Design review of a minibinder against a DUF2255 family protein

The target is a DUF2255 family protein from Microbacteriaceae, or possibly one domain of it. Its site spans strands, helices and loops, mixing aromatic and aliphatic side chains with a glutamate and several arginines.

Target sequence: MTEHASVEHWTPEDLRHLDGALELEIAAPRDDCGRGRWTPIWVVVVDDDVFVRTWRRRDTGWYGRSLHAERAWIRVAGRSVDVTVAFVGDGGADAVDAAYQTKYGAMAARSMVTAEAAASTLRLSRAST

Starting binder, 80 residues: MPFRLSDEEKEEIYRRADEIDRELAGRRGAAWELRARIKARGSSEDADRAIDAVDEMLALLYEMTDLVDDLREFVAQVND

Here is the predicted structure of the unmutated complex.
């Protein structure tokens, strides 16, 4: 009954799908409050938390708009989920770096484990229903 | 001289961008499948080098996907 807009724990099923998916689709709100385009991105799971990063741009596109709105939609395993978006930055970056390297391989993850990419780290949480 | 696009011109660019997105998605899928086949062979120096090459291909394909979104954003702002 308590309305709480911040954080819900991911279910074990959600975590399995997010951990197993090579691509996550994310959509940020548009200016008209509708859902934007689905963009394929990478995703990692660390200790029941879900993290994403960007390779390039931080002020526009899926990254900029989702961070500014502090909300987004994601799609994984045929399911769409509303999420909250929290900026984390490079605090705790070693564990997130390792997760990218384990999941995607050291070469593919090189762009995601630079100092610049680590500083872009966002945490995604389930939005309240 | 300001750069301007009619609505019809914008629509054509969006259609072309959608075509490119479909092609990129197909290439990403093929690259992921190739990677999985190589990885199933187990580790070796040759397999690791092949996976490194496929991983470089994947990184470029995701970068190209981002660039297509950049184009859409620019086109959406034309005439402002």
């Amino acid at each position: 009954m308590t309305e709480h807009a911040s954080v819900e724990h991911w279910t074990p099923e959600d975590l399995r799908h997010l951990d197993g998916a090579l691509e996550l689709e994310i959509a940020a709100p548009r200016d008209d409050c509708g859902r934007g385009r689905w963009t394929p991105i990478w995703v990692v799971v660390v200790d029941d938390d879900v993290f994403v990063r960007t390779w390039r741009r931080r002020d526009t596109g899926w990254y900029g708009r989702s961070l500014h709105a502090e909300r987004a939609w994601i799609r994984v395993a045929g399911r769409s989920v509303d999420v909250t978006v929290a900026f984390v930055g490079d605090g705790g970056a070693d564990a997130v770096d390792a997760a990218y390297q384990t999941k995607y391989g050291a070469m593919a993850a090189r762009s995601m484990v630079t100092a610049e990419a680590a500083a872009s780290t966002l945490r995604l949480s389930r939005a309240s229903t | 001289m300001p750069f301007r696009l009619s609505d019809e011109e914008k629509e054509e660019i969006y259609r072309r961008a959608d075509e490119i997105d479909r092609e990129l998605a197909g290439r990403r899928g093929a690259a992921w499948e190739l990677r999985a086949r190589i990885k199933a062979r187990g580790s070796s120096e040759d397999a690791d080098r092949a996976i490194d090459a496929v991983d470089e291909m994947l990184a470029l394909l995701y970068e190209m996907t981002d660039l297509v979104d950049d184009l859409r954003e620019f086109v959406a702002q034309v005439n402002d």

Every structure and binding outcome here is computed from a model, with nothing measured.

On the starting binder's first helix, D18 and D21 pair with target R37, R28 pairs with target E23, and W32 and R35 reach target Y104. On the second, Y62 lies against target E23, P40, W42 and W55, while E56, D70 and E73 meet target arginines. This design is the first baseline, and each mutant is made from and compared with the best design so far.

The binder with R28N/D69Q is predicted to be a far weaker hit than the baseline. Binder R28 forms a salt bridge with target E23 and rests against P40, whereas binder D69 only grazes target R37, T39 and R57. The mutant cannot be placed reliably, so its contacts are unknown. Losing the salt bridge is a plausible cause, but either substitution could contribute.

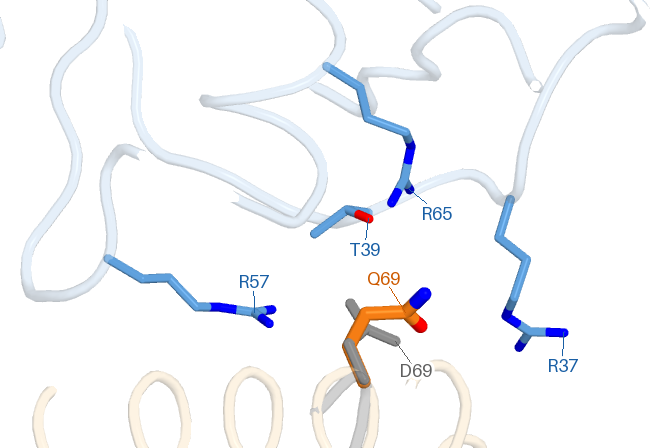
D69Q overlaid on the earlier pose, with the old side chain in gray, the new one in orange and target R37, T39, R57 and R65 in blue. Only one of the repeated predictions is pictured each time, with dashes for its possible hydrogen bonds; the text counts only contacts that most of the models share.

The thing to know about W32Y is that it leaves the predicted interaction about as strong as before. The tryptophan lies against target L22 and Y104. Tyrosine keeps L22, touches E23 and hydrogen-bonds to target W42, while binder E56 slips off target M107. Gains and losses appear to balance, and the baseline keeps W32.

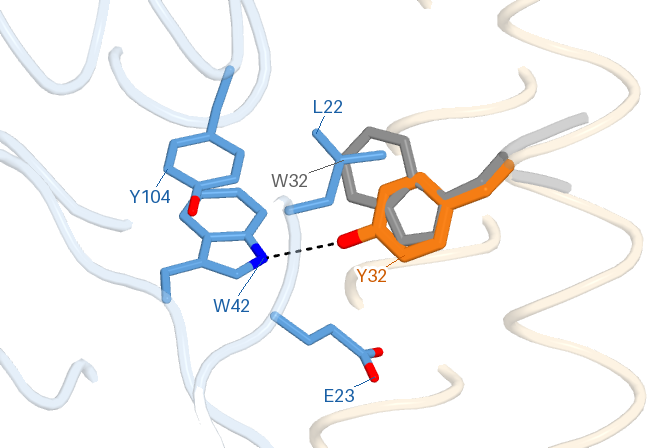
W32Y with target L22, E23, W42 and Y104.

E56Y makes the binder no better or worse in predicted binding. The glutamate touches target M107 and forms a salt bridge with R110, while tyrosine finds no lasting partner. That salt bridge therefore seems dispensable, as exposed ion pairs often are. The baseline is unchanged.

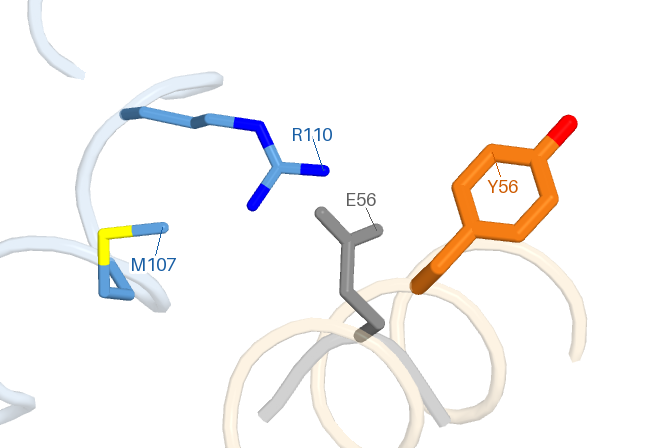
E56Y with target M107 and R110.

If D69Y is made, the binder is expected to bind about equally well. The larger ring settles against target T39 and G61, where aspartate hardly reaches the surface, and binder E56 loses contact with target M107. The added packing brings no net benefit, so D69 stays.

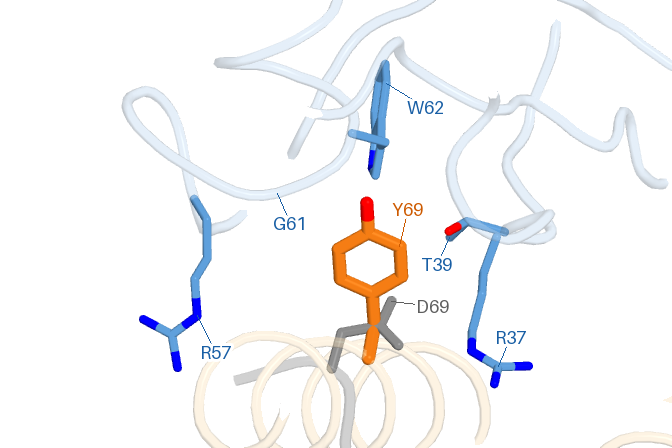
D69Y with target R37, T39, R57, G61 and W62.

With L58E, predicted binding goes down. Binder L58, on the second helix, has no stable target contact, and the mutant has no dependable pose, so contacts do not explain the loss. A charge may disturb a hydrophobic environment within the binder or close to the interface. Leucine is retained.

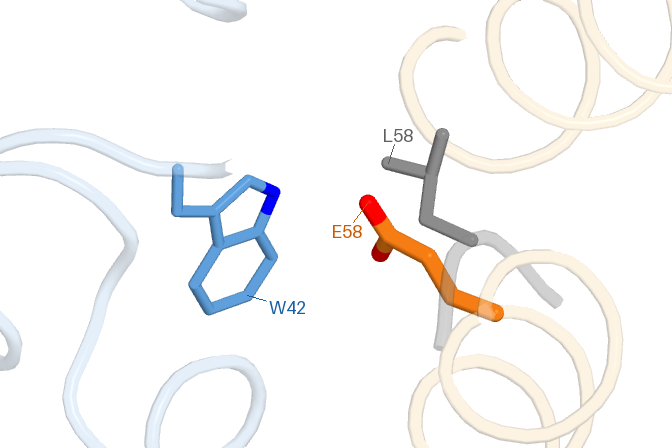
L58E with target W42.

Within the binder, the R28H change decreases modelled affinity for the target. Arginine's contacts with target E23 and P40 give way to an uncertain placement. Histidine is shorter and mostly neutral, so it probably cannot maintain the salt bridge. This single substitution shows that position 28 matters in its own right, and R28 stays.

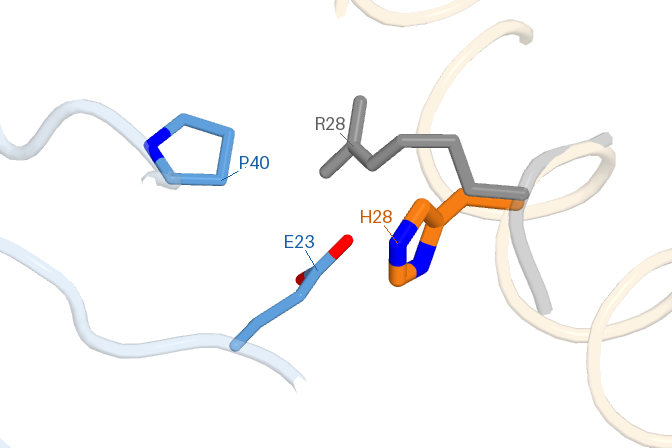
R28H overlaid on the earlier pose, with target E23 and P40.

The binder with D52E/L67N is a stronger predicted hit than the baseline. Both positions are on the second helix. Binder D52 skims target M107, and E52 holds no steady contact. Binder L67 only brushes target R56, but N67 hydrogen-bonds to it, and binder D66 gains a salt bridge to the same arginine. Binder R28 and E56 lose some packing but keep their salt bridges. Polar partners for target R56 are the likeliest source of the gain, although neither substitution is tested alone. Both enter the baseline.

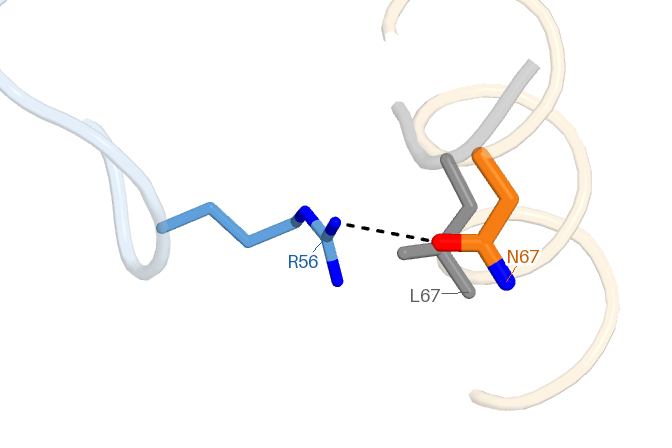
L67N with target R56.

The thing to know about R28V/E56R is that it greatly weakens the predicted interaction. It replaces the binder's salt-bridge partners for target E23 and R110, and no reliable pose emerges. The earlier mutants cast suspicion on the short, uncharged valine, though an arginine near target R110 could add repulsion. Neither substitution is kept.

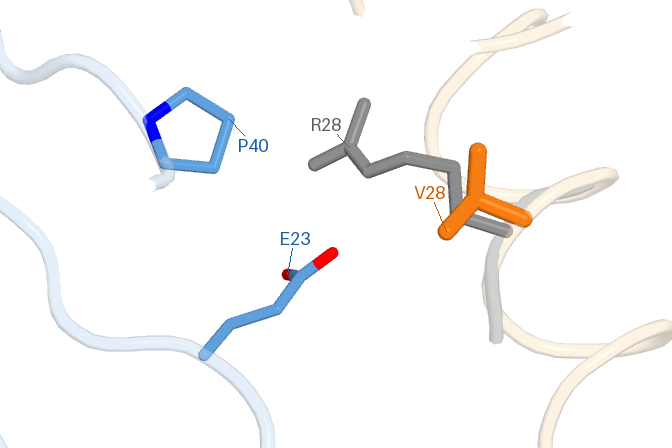
R28V overlaid on the earlier pose, with target E23 and P40.

R35K makes the binder engage the target about as well as before in the model. Lysine preserves arginine's hydrogen bond to the backbone of target Y104, while binder D55 loses its packing against target M107. Either long, positive donor seems adequate here, and the baseline keeps R35.

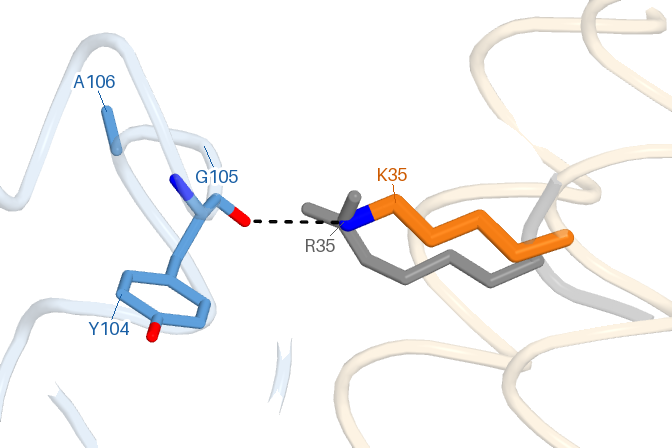
R35K with target Y104, G105 and A106.

If E56K/D70G is made, the binder is predicted to bind about equally well. Binder K56 has no lasting contact in place of the salt bridge to target R110. Binder G70 gives up the aspartate's bridges to target R56 and R57 and only just reaches R57. These ion pairs apparently add little, unless the two substitutions offset each other. The baseline stands.

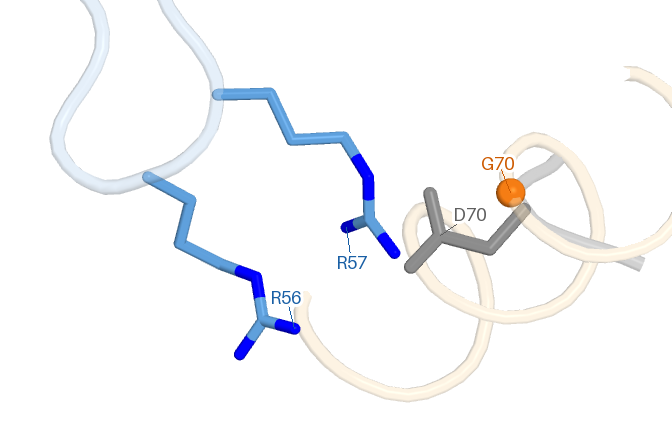
D70G with target R56 and R57.

With E56D, predicted binding stays put. Aspartate keeps the charge but is one carbon shorter, and the salt bridge to target R110 disappears. This agrees with the tyrosine and lysine mutants in suggesting that the binder can do without that bridge. E56 remains.

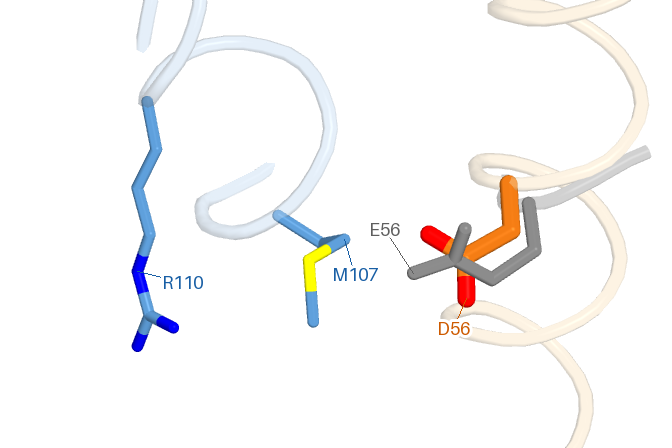
E56D with target M107 and R110.

Within the binder, the R28L change sharply decreases predicted affinity. Leucine might imitate the aliphatic stretch of arginine that lies against target P40, but it cannot pair with E23, and the mutant has no trustworthy pose. Together with the asparagine, histidine and valine mutants, this suggests a need for reach and positive charge. R28 is retained.

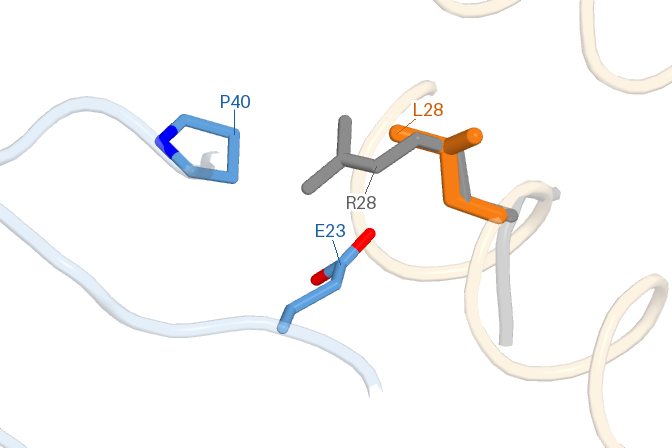
R28L overlaid on the earlier pose, with target E23 and P40.

D55S makes the design bind the target better in the model. On the second helix, the aspartate rests against target M107, whereas serine only grazes Y104 and A108. Its neighbours gain packing: binder E56 with target M107, L58 with target L22, and A59 with target A108. In exchange, binder W32 and R35 lose their contacts with target Y104, and binder Y62 loses a hydrogen bond to target W42. A smaller, neutral residue may let this stretch of helix sit closer. D55S joins the baseline.

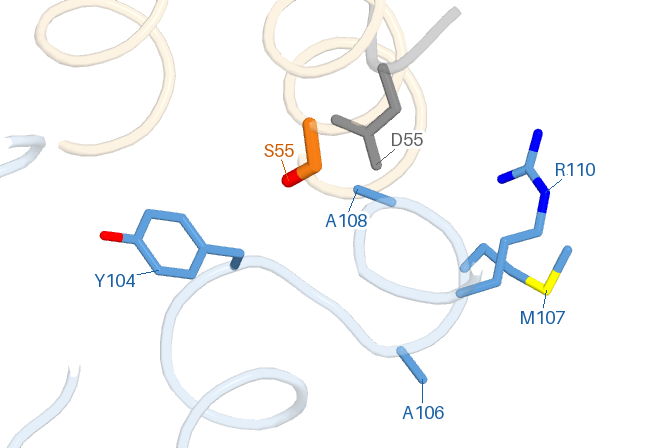
D55S with target Y104, A106, M107, A108 and R110.

If A59M is made, the binder is expected to bind worse. Alanine fits against target A108, while methionine extends to target W42 and W55. Binder W32 gains target W42, and both W32 and R35 recover target Y104. However, binder L58 and Y62 leave target L22, and binder E56 leaves target M107. The extra bulk may undo the second helix's close fit, so A59 stays.

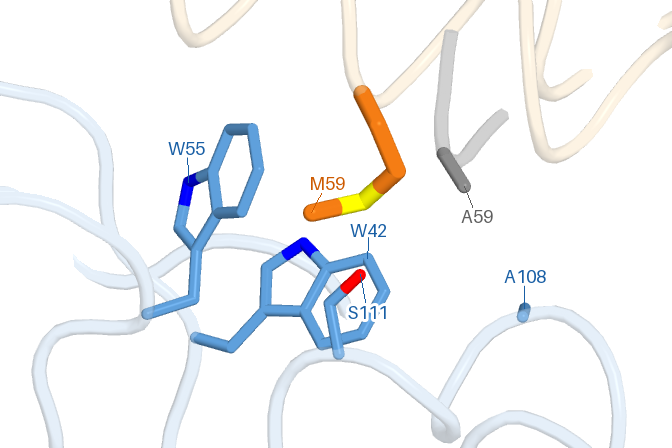
A59M with target W42, W55, A108 and S111.

With D66R, predicted binding goes up. The aspartate hydrogen-bonds to target W55 and forms a salt bridge with R56. Arginine lies along both residues and hydrogen-bonds to the backbone of target P40. Binder E63, one turn away, picks up a hydrogen bond to target W55, plus a salt bridge and a backbone hydrogen bond with R56. Binder Y62 and T65 lose their packing against target P40. The charge reversal probably succeeds because E63 takes over the acidic role while arginine adds a backbone anchor. D66R is carried forward.

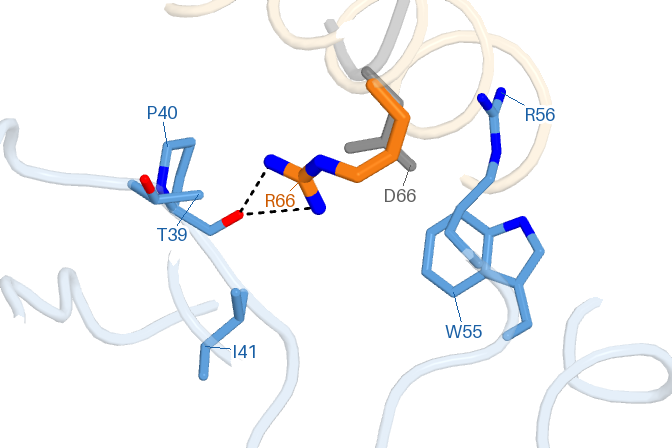
D66R with target T39, P40, I41, W55 and R56.

Within the binder, the D69N change greatly decreases computed affinity. Aspartate only skims target T39, and asparagine does little more at T39 and R37. Elsewhere, binder R66 loses its bond to the target P40 backbone and sits near the like charge of target R56. Binder E63 loses its backbone hydrogen bond with R56 and binder Y62 leaves target L22, although binder T65 regains P40. One possibility is that D69 steadies R66 from one helical turn away. That would fit the tolerance of D69Y while position 66 is still aspartate, but it remains an inference. D69 is kept.

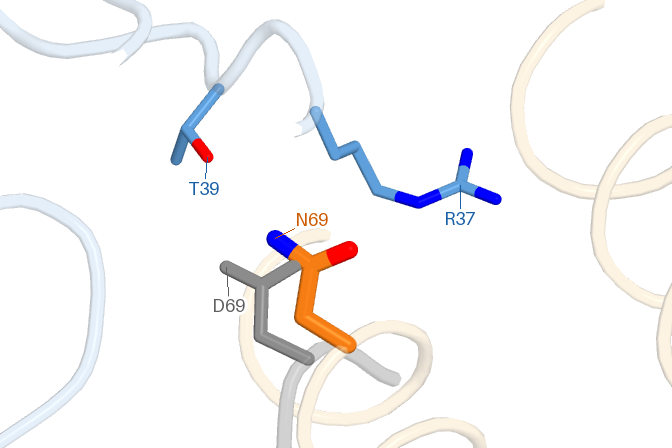
D69N with target R37 and T39.

The best design overall carries D52E/D55S/D66R/L67N. It is predicted to bind far better than the starting binder, and its interface is modelled with confidence.

Final sequence: MPFRLSDEEKEEIYRRADEIDRELAGRRGAAWELRARIKARGSSEDADRAIEAVSEMLALLYEMTRNVDDLREFVAQVND

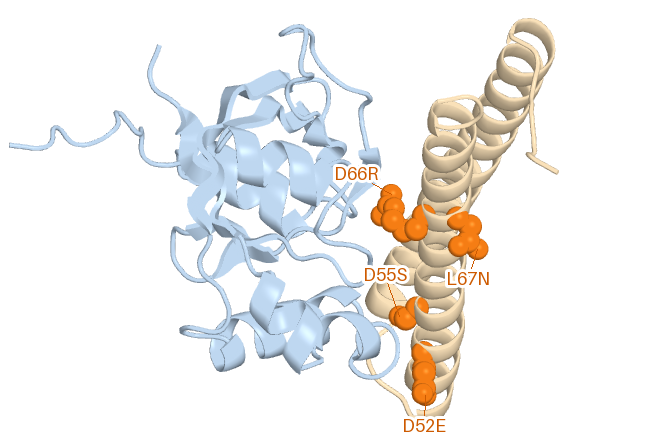
The final complex, with the target in pale blue, the binder in pale orange and side chains that differ from the start as orange spheres.

The predictions favor a binder with arginine at 28 to reach target E23 and P40, and with hydrophobic or aromatic residues at 32, 58 and 62 around target L22. Binder Y62 also touches target W42 and hydrogen-bonds to E23. Small side chains suit positions 55 and 59, near target A108. Around target W55 and R56, the favored arrangement is a polar network of binder E63, R66 and N67, with R66 bonded to the target P40 backbone and aspartate retained at 69. There is more latitude at 56, at 35 for lysine, at 32 for tyrosine, and apparently at 70, though these were all varied on earlier baselines. The predictions argue against a shorter, neutral residue at 28, a negative charge at 58, methionine's bulk at 59, and neutralizing D69 once R66 is present.